Biochemist: The target is a DUF4426 domain-containing protein: MVAGFLTTAARAEQMVRYGDYQIHYIAFPSTFLQPEVAKALNIRRSKGIGVINVSVRKERPDGTTEPVSALVKGTATNQVEQQRVLDFQRVEERGGAYSLAQFLFTEGDPLRMDLEVWAEPGGRPFTVTFSTSLYPE

The starting nanobody, numbered sequentially along its chain, is: EVQLQASGGGLVQPGGSLRLSCAASGITGTILIMSWYRQAPGKQREVVATILITGLALYQDSVEGRFTISRDMAKNTVYLQMNSLKPEDTAVYFCNAYVSGRGPVEYWGQGTQVTVSS

Structure prediction before any mutation:
């Protein structure tokens, strides 16, 4: 049962591409944030609360990227098919735009995240699906 | 094992600038969150700036607008650009990282001294 630590770590911070768009995402336990950082983000620190952070960037021809203010929606589904809607809130910092959601987890239990990302108003969403298992400590 | 190497401290006059670096080595997981802390003589260690792997950065109020945290993902290195330095920024600065995994996931680097005085 140790294999669970090794199999999902890279996926928690993965990036997926759709054309010129890069969708960066990470999920981690809320207890990894210092209390003052969690407070600044309006995140409740708890062993059973995780954080998902999404950042969308658009590639330029010169190889640099620029931030994109995107709308993110999604769900978290556990192994018994209980589904909860993720409530993403936008955070803007120093010209960057990010989406954050808090979610409930049980230590070690896999959650499937199904996200839709709108990088352009009126466009079709990009889909991002990944699984994560979190350990609060 | 993960090791964090902080560098870039020194003596600078008020209004000056310094750039701190924190290089991580021995990575077997993913660095999720990196932070700079500082500790002035007689004071508690406090978080100064934090950056998530997605690029989201947060700052202590007293350094907002003057300090910038950034990362180089290819080098597993985080930087703290400190501009408009004031005597009250004098402290030992420490880098900190949370790495994906089970068990102890937090790592600390050695401190680097920053002194701001005329």
């Amino acid at each position: 049962m140790v294999a669970g630590f090794l199999t999902t770590a890279a996926r928690a911070e993965q990036m997926v591409r759709y054309g010129d768009y890069q969708i960066h995402y990470i999920a981690f336990p809320s207890t990894f944030l210092q209390p003052e950082v969690a407070k600044a983000l309006n995140i409740r620190r708890s062993k059973g609360i995780g954080v998902i952070n999404v950042s969308v960037r658009k590639e330029r021809p010169d190889g640099t990227t620029e931030p994109v203010s995107a709308l993110v929606k999604g769900t978290a589904t556990n192994q018994v098919e209980q589904q909860r809607v993720l409530d993403f809130q936008r955070v803007e910092e120093r010209g960057g735009a990010y989406s954050l959601a808090q979610f409930l987890f049980t230590e070690g239990d896999p959650l499937r995240m199904d996200l839709e990302v709108w990088a352009e108003p009126g466009g079709r969403p990009f889909t991002v699906t990944f699984s994560t298992s979190l350990y609060p400590e | 094992e993960v090791q964090l190497q902080a560098s870039g401290g020194g003596l600078v006059q008020p209004g000056g600038s310094l750039r701190l670096s924190c290089a991580a080595s021995g990575i077997t997981g993913t660095i999720l969150i990196m932070s700079w802390y500082r500790q002035a003589p007689g004071k508690q260690r406090e978080v100064v700036a934090t950056i998530l792997i997605t690029g989201l950065a947060l700052y202590q109020d007293s350094v907002e607008g003057r300090f910038t945290i950034s990362r180089d993902m290819a080098k597993n290195t985080v930087y703290l650009q400190m501009n408009s330095l004031k005597p009250e920024d004098t402290a030992v600065y420490f880098c900190n990282a949370y790495v994906s995994g089970r068990g102890p996931v937090e790592y600390w680097g050695q401190g680097t001294q920053v002194t701001v005085s005329s």

Structural biologist: All structures and binding outcomes here are computed, with no experimental measurement behind them.

Biochemist: Does tyrosine 98 to arginine, in CDR3, make this a better binder?

Structural biologist: No, it's predicted to be about the same, so tyrosine stays. Arginine still rests against the target's Phe32 and adds a hydrogen bond to its backbone, but binder Arg102 loses target Tyr135.

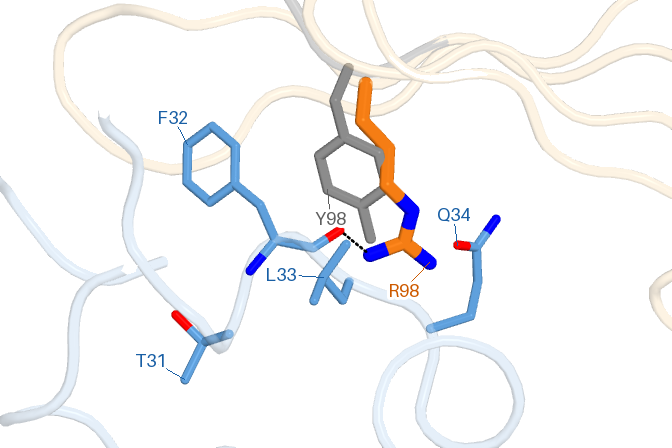
Tyrosine 98 to arginine, with the old side chain gray, the new one orange, and target residues including Phe32 blue. The close-ups each come from a single predicted structure, whose polar contacts are dashed; the text counts only contacts that most of the models share.

Biochemist: Is the binder improved by leucine 58 to glutamate, in CDR2?

Structural biologist: It appears not; predicted binding worsens sharply. Leucine lies against target Leu41, while this candidate has no reliable docking position. A charge probably suits that greasy spot poorly.

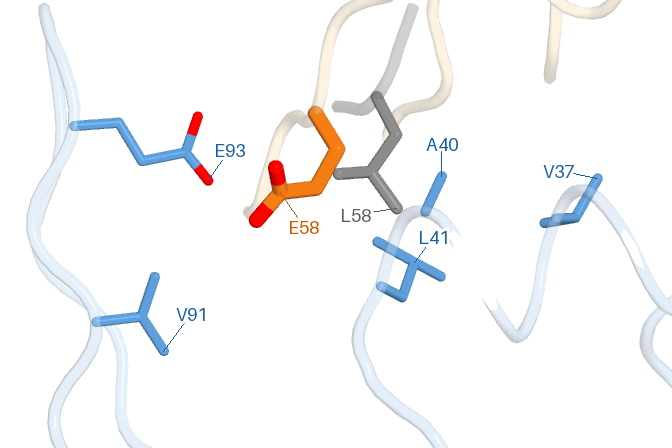
Leucine 58 to glutamate, with target Val37, Leu41 and Glu93.

Biochemist: Does valine 105 to leucine, in CDR3, strengthen binding?

Structural biologist: No, modelled binding stays about the same. Leucine leans on target Phe32, which valine only grazes, but the extra hydrophobic contact seems to buy little.

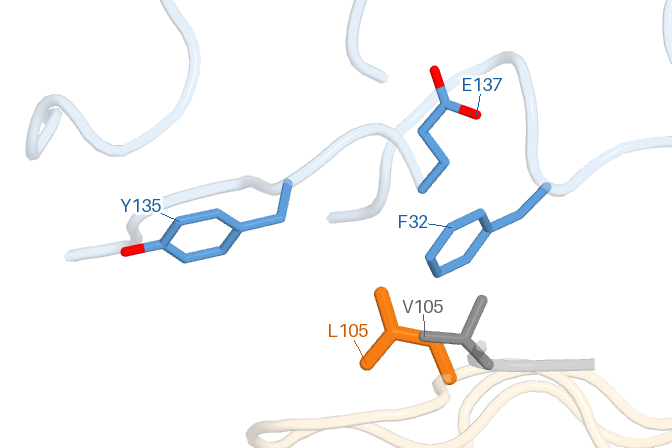
Valine 105 to leucine, with target Phe32, Tyr135 and Glu137.

Biochemist: Is leucine 52 to histidine, in CDR2, a gain or a loss?

Structural biologist: A large predicted loss. Leucine nestles against target Phe28 and Asn53; with histidine, no convincing complex forms. The polar ring may be a poor partner for Phe28.

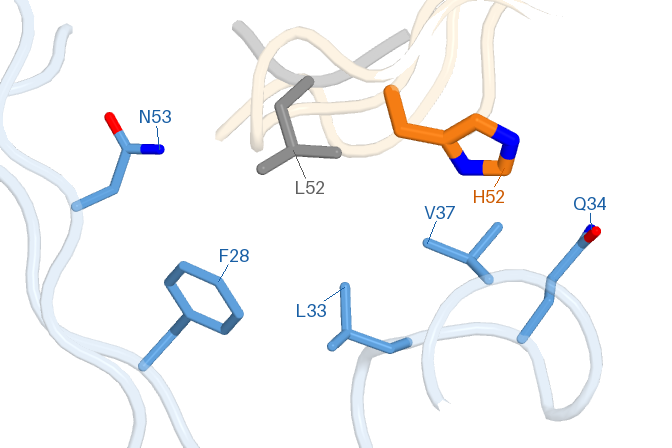
Leucine 52 to histidine, with target Phe28, Leu33 and Asn53.

Biochemist: If leucine 56 to isoleucine, in CDR2, were the only change, would binding remain the same?

Structural biologist: No, it's expected to fall steeply. Leucine fits against target Tyr98 and Leu100, whereas this candidate can't be placed reliably. Both residues are hydrophobic, so shape likely matters: isoleucine branches closer to the backbone.

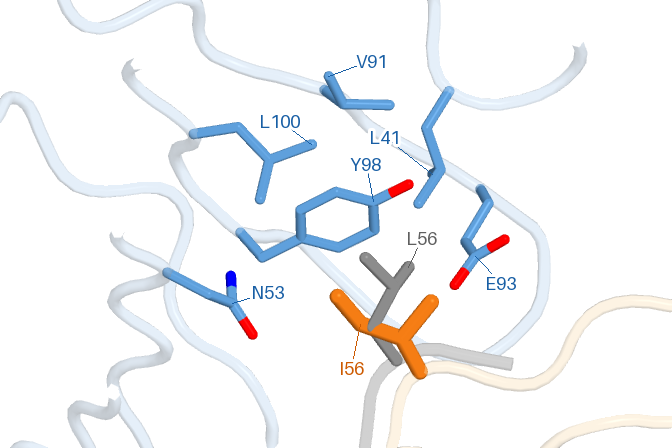
Leucine 56 to isoleucine, with target Leu41, Tyr98 and Leu100.

Biochemist: Good or bad for binding: arginine 102 to phenylalanine, in CDR3?

Structural biologist: Very bad, in the prediction. Arginine lies against target Tyr135, but phenylalanine finds no lasting partner. Binder Leu56 also loses target Leu100, and binder Thr68 its hydrogen bond to target Arg94, suggesting a wider shift.

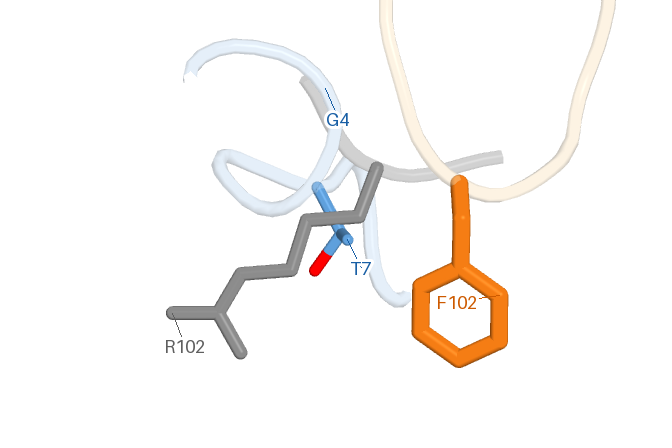
Arginine 102 to phenylalanine, with the old binder laid onto the new pose, and target Gly4 and Thr7.

Biochemist: Does glycine 55 to valine, in CDR2, make a better binder?

Structural biologist: No, a far worse one is predicted. Glycine's backbone hydrogen bond to target Tyr98 disappears, and valine merely brushes target Arg57. The framework's salt bridge and hydrogen bond to target Arg94 go too. Perhaps the loop needs a backbone shape that favors glycine.

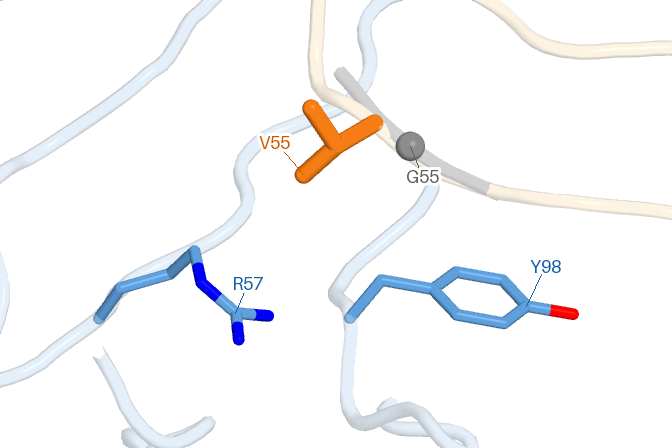
Glycine 55 to valine, with target Arg57 and Tyr98.

Biochemist: Is the binder improved by valine 105 to glutamine?

Structural biologist: It appears so, by a wide computed margin, making this the best design so far. Where valine grazes target Phe32, glutamine settles against it and hydrogen-bonds to the backbone of target Tyr135. Leucine reaches Phe32 without benefit, so the amide's bond is the likely difference.

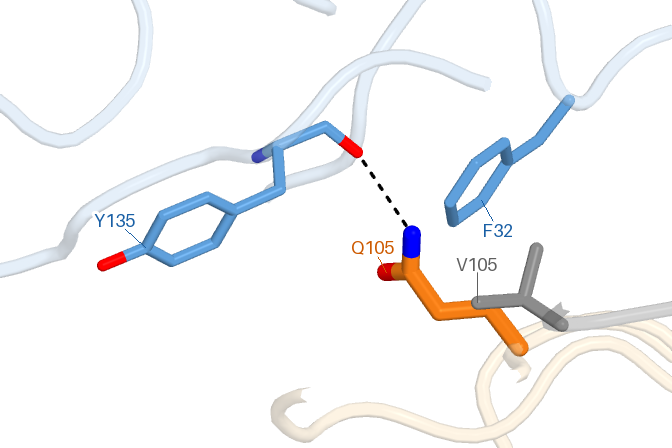
Valine 105 to glutamine, with target Phe32 and Tyr135.

Biochemist: With Gln105 kept, does leucine 58 to aspartate strengthen binding?

Structural biologist: No, predicted binding gets much weaker. Contact with target Leu41 gives way to a negative charge near target Glu93, and binder Gln105 loses its bond to target Tyr135. Both acids fare badly here, plausibly through repulsion and lost hydrophobic contact.

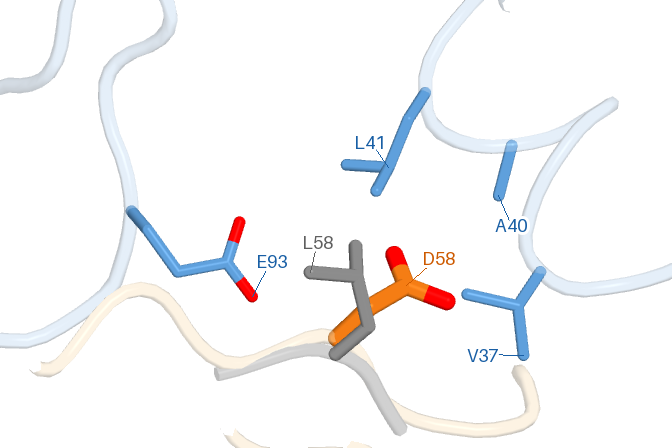
Leucine 58 to aspartate, with target Leu41 and Glu93.

Biochemist: Is glycine 55 to serine a gain or a loss?

Structural biologist: A loss, as modelled. Serine keeps the backbone hydrogen bond to target Tyr98, but neighboring binder Leu56 loses its own. Even a small side chain seems to disturb this loop.

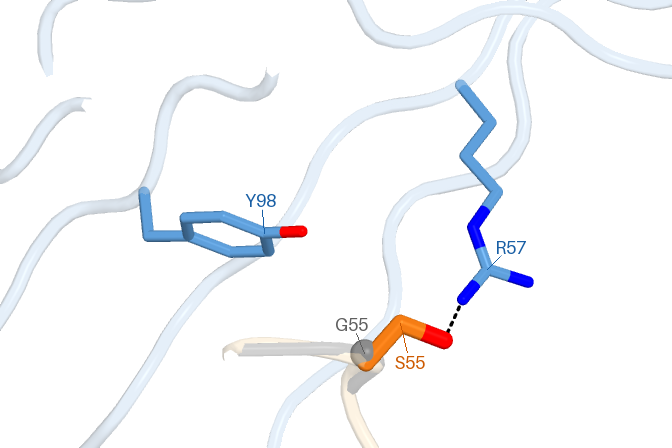
Glycine 55 to serine, with target Arg57 and Tyr98.

Biochemist: If tyrosine 59 to glutamate, in CDR2, were the only difference from the best design so far, would binding remain the same?

Structural biologist: No, it's expected to increase, and the mutation is kept. Tyrosine simply rests against target Arg94, while glutamate forms a salt bridge with it. Unlike aspartate at binder position 58, this acid meets an opposite charge.

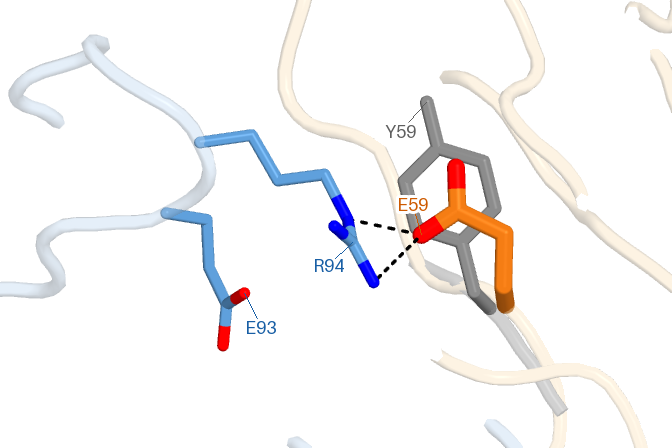
Tyrosine 59 to glutamate, with target Glu93 and Arg94.

Biochemist: Good or bad together: isoleucine 33 to asparagine in CDR1, glutamate 59 back to tyrosine, and tyrosine 98 to histidine?

Structural biologist: Very bad for predicted binding, with no dependable complex. Beforehand, binder Ile33 touches target Phe28 and Phe32, binder Glu59 pairs with target Arg94, and binder Tyr98 meets target Phe32. Undoing the salt bridge probably hurts, as may polar groups beside those rings, but the blame can't be apportioned.

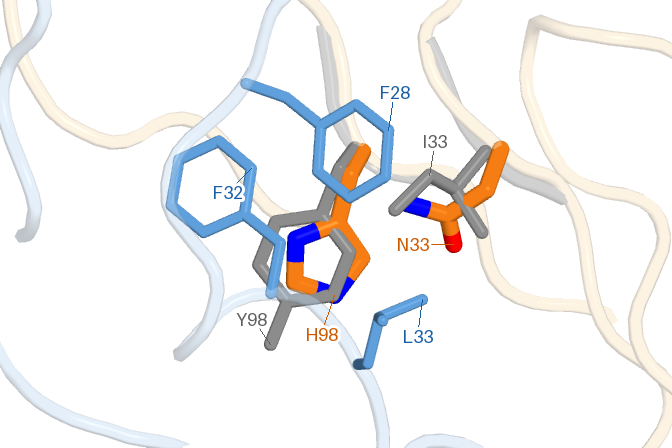
Isoleucine 33 to asparagine and tyrosine 98 to histidine, laid onto the earlier design's pose, with target Phe28, Phe32 and Leu33.

Biochemist: Does serine 100 to glycine, in CDR3, make a better binder?

Structural biologist: No, the prediction is essentially unchanged, so serine stays. Neither residue touches the target consistently.

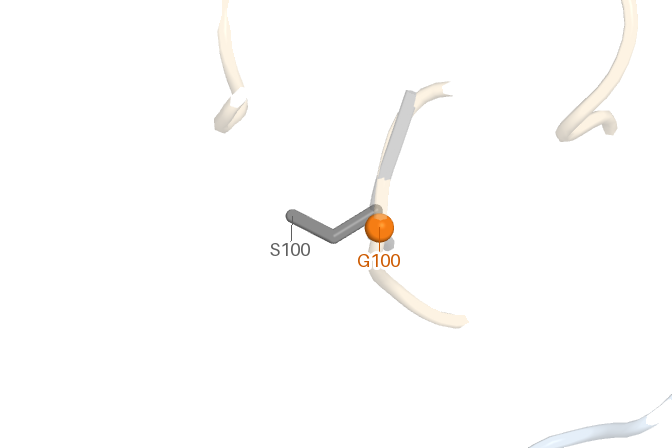
Serine 100 to glycine, with no target residue close enough to draw.

Biochemist: Is the binder improved by leucine 32 to phenylalanine and isoleucine 33 to valine in CDR1, plus threonine 50 to proline in CDR2?

Structural biologist: It appears not; computed binding hardly moves, and none is kept. The new phenylalanine adds target Phe28 to leucine's partners, Ile26 and Phe32. Valine loses target Phe28 and only skims Phe32, while proline keeps target Val37 but gives up a hydrogen bond to Gln34. Gains and losses may cancel.

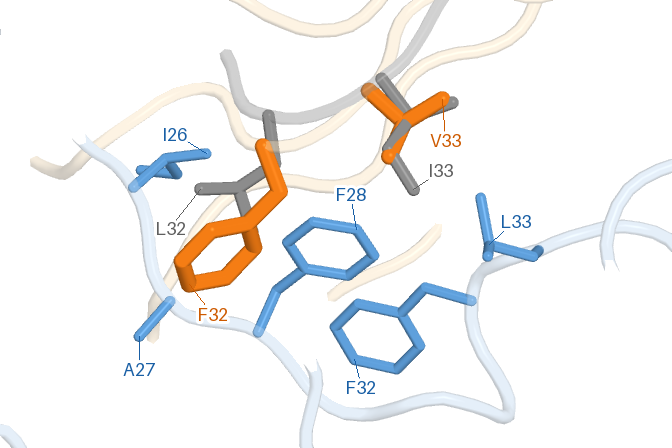
Leucine 32 to phenylalanine and isoleucine 33 to valine, with target Ile26, Phe28 and Phe32.

Biochemist: Do leucine 32 to alanine, tyrosine 98 to arginine and serine 100 to threonine together strengthen binding?

Structural biologist: Yes, predicted binding strengthens, and all three join the best design so far. Alanine keeps target Ile26 and trades Phe32 for Phe28. Arginine holds target Phe32 and adds a salt bridge to Glu137, though binder Gln105 loses its bond to that residue's backbone. Threonine reaches target Phe28, where serine has no steady partner. No single mutation earns the credit; arginine alone makes little difference in the starting design.

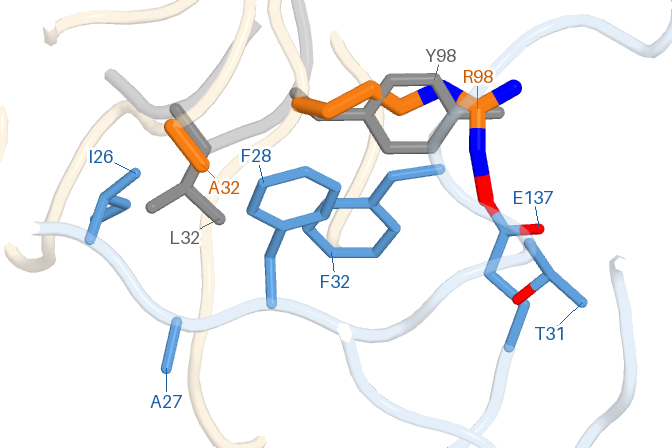
Leucine 32 to alanine and tyrosine 98 to arginine, with target Ile26, Phe28, Phe32 and Glu137.

Biochemist: Is leucine 52 to phenylalanine a gain or a loss?

Structural biologist: A wash in the prediction, so leucine stays. The ring keeps target Phe28 and Asn53 and also reaches Leu33 and Leu41. Set beside histidine, this suggests that hydrophobic character matters more here than size.

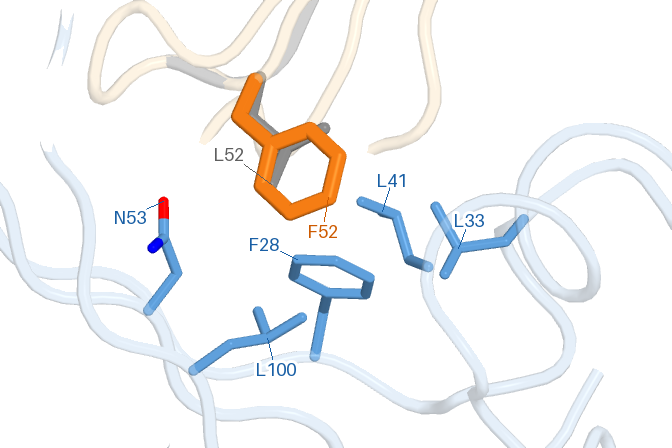
Leucine 52 to phenylalanine, with target Phe28, Leu33, Leu41 and Asn53.

Biochemist: With threonine 54 to methionine and leucine 56 to alanine in CDR2, plus glycine 101 to phenylalanine in CDR3, would binding remain the same?

Structural biologist: No, it's expected to decrease. Methionine still lies along the target's His24 to Ile26 strand but lacks threonine's hydrogen bond to target Asn53. Alanine keeps target Leu41 and Tyr98 but falls short of Glu93 and Leu100. Phenylalanine finds no stable contact, where glycine grazes target Tyr135. Any of these could contribute.

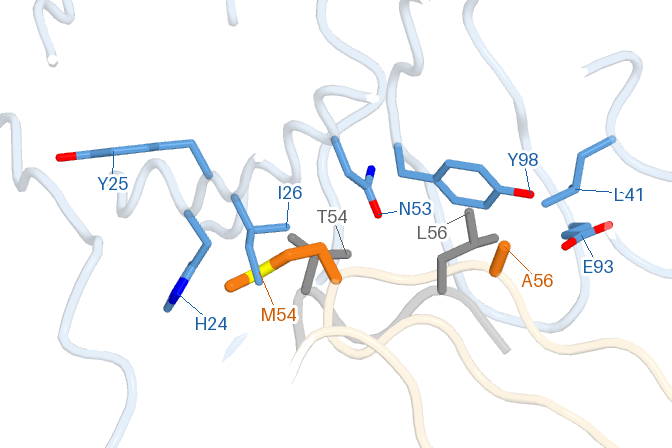
Threonine 54 to methionine and leucine 56 to alanine, with target Ile26, Leu41, Asn53 and Tyr98.

Biochemist: Good or bad for binding: threonine 54 to tyrosine?

Structural biologist: Bad, as modelled. Tyrosine gains hydrogen bonds to the target backbone at Gln14 and Tyr25, but loses threonine's bond and packing with target Asn53. Binder Leu52 loses that asparagine too, and binder Leu56 loses target Leu100. The bulky ring may displace its neighbors.

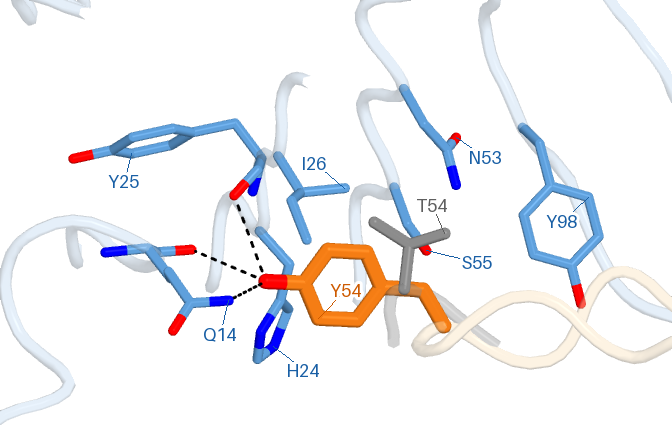
Threonine 54 to tyrosine, with target Gln14, Tyr25 and Asn53.

Biochemist: Which design is best overall?

Structural biologist: The one combining leucine 32 to alanine, tyrosine 59 to glutamate, tyrosine 98 to arginine, serine 100 to threonine and valine 105 to glutamine. It has a confidently modelled interface and is predicted to bind far better than the start: EVQLQASGGGLVQPGGSLRLSCAASGITGTIAIMSWYRQAPGKQREVVATILITGLALEQDSVEGRFTISRDMAKNTVYLQMNSLKPEDTAVYFCNARVTGRGPQEYWGQGTQVTVSS

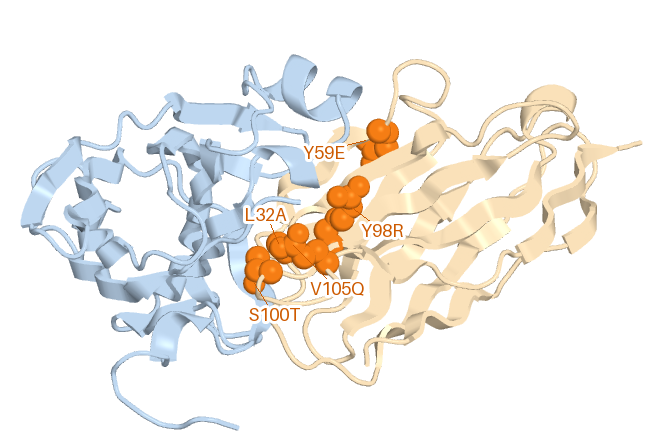
The final complex, with the target pale blue, the binder pale orange, and side chains that differ from the start as orange spheres.

Biochemist: So what does this target want from a binder?

Structural biologist: The predictions favor hydrophobic contact supported by well-placed polar groups. In binder CDR2, that means leucine or phenylalanine at 52, glycine at 55, leucines at 56 and 58 against target Leu41, and a compact threonine at 54 bonding to target Asn53.

The target's Phe28 and Phe32 are covered by binder Ala32, Ile33, Arg98, Thr100 and Gln105. Nearby, the predictions favor the binder's Gln105 bonding to the backbone of target Tyr135 and its Arg102 lying against that tyrosine. Glutamate is favored at binder position 59, although its salt bridge to target Arg94 isn't evident in the final model.

On the binder, they argue against acids at 58, histidine at 52, isoleucine at 56, side chains at 55, tyrosine at 54 and phenylalanine at 102. Extra hydrophobic bulk alone, at 52 or 105, brings no predicted gain.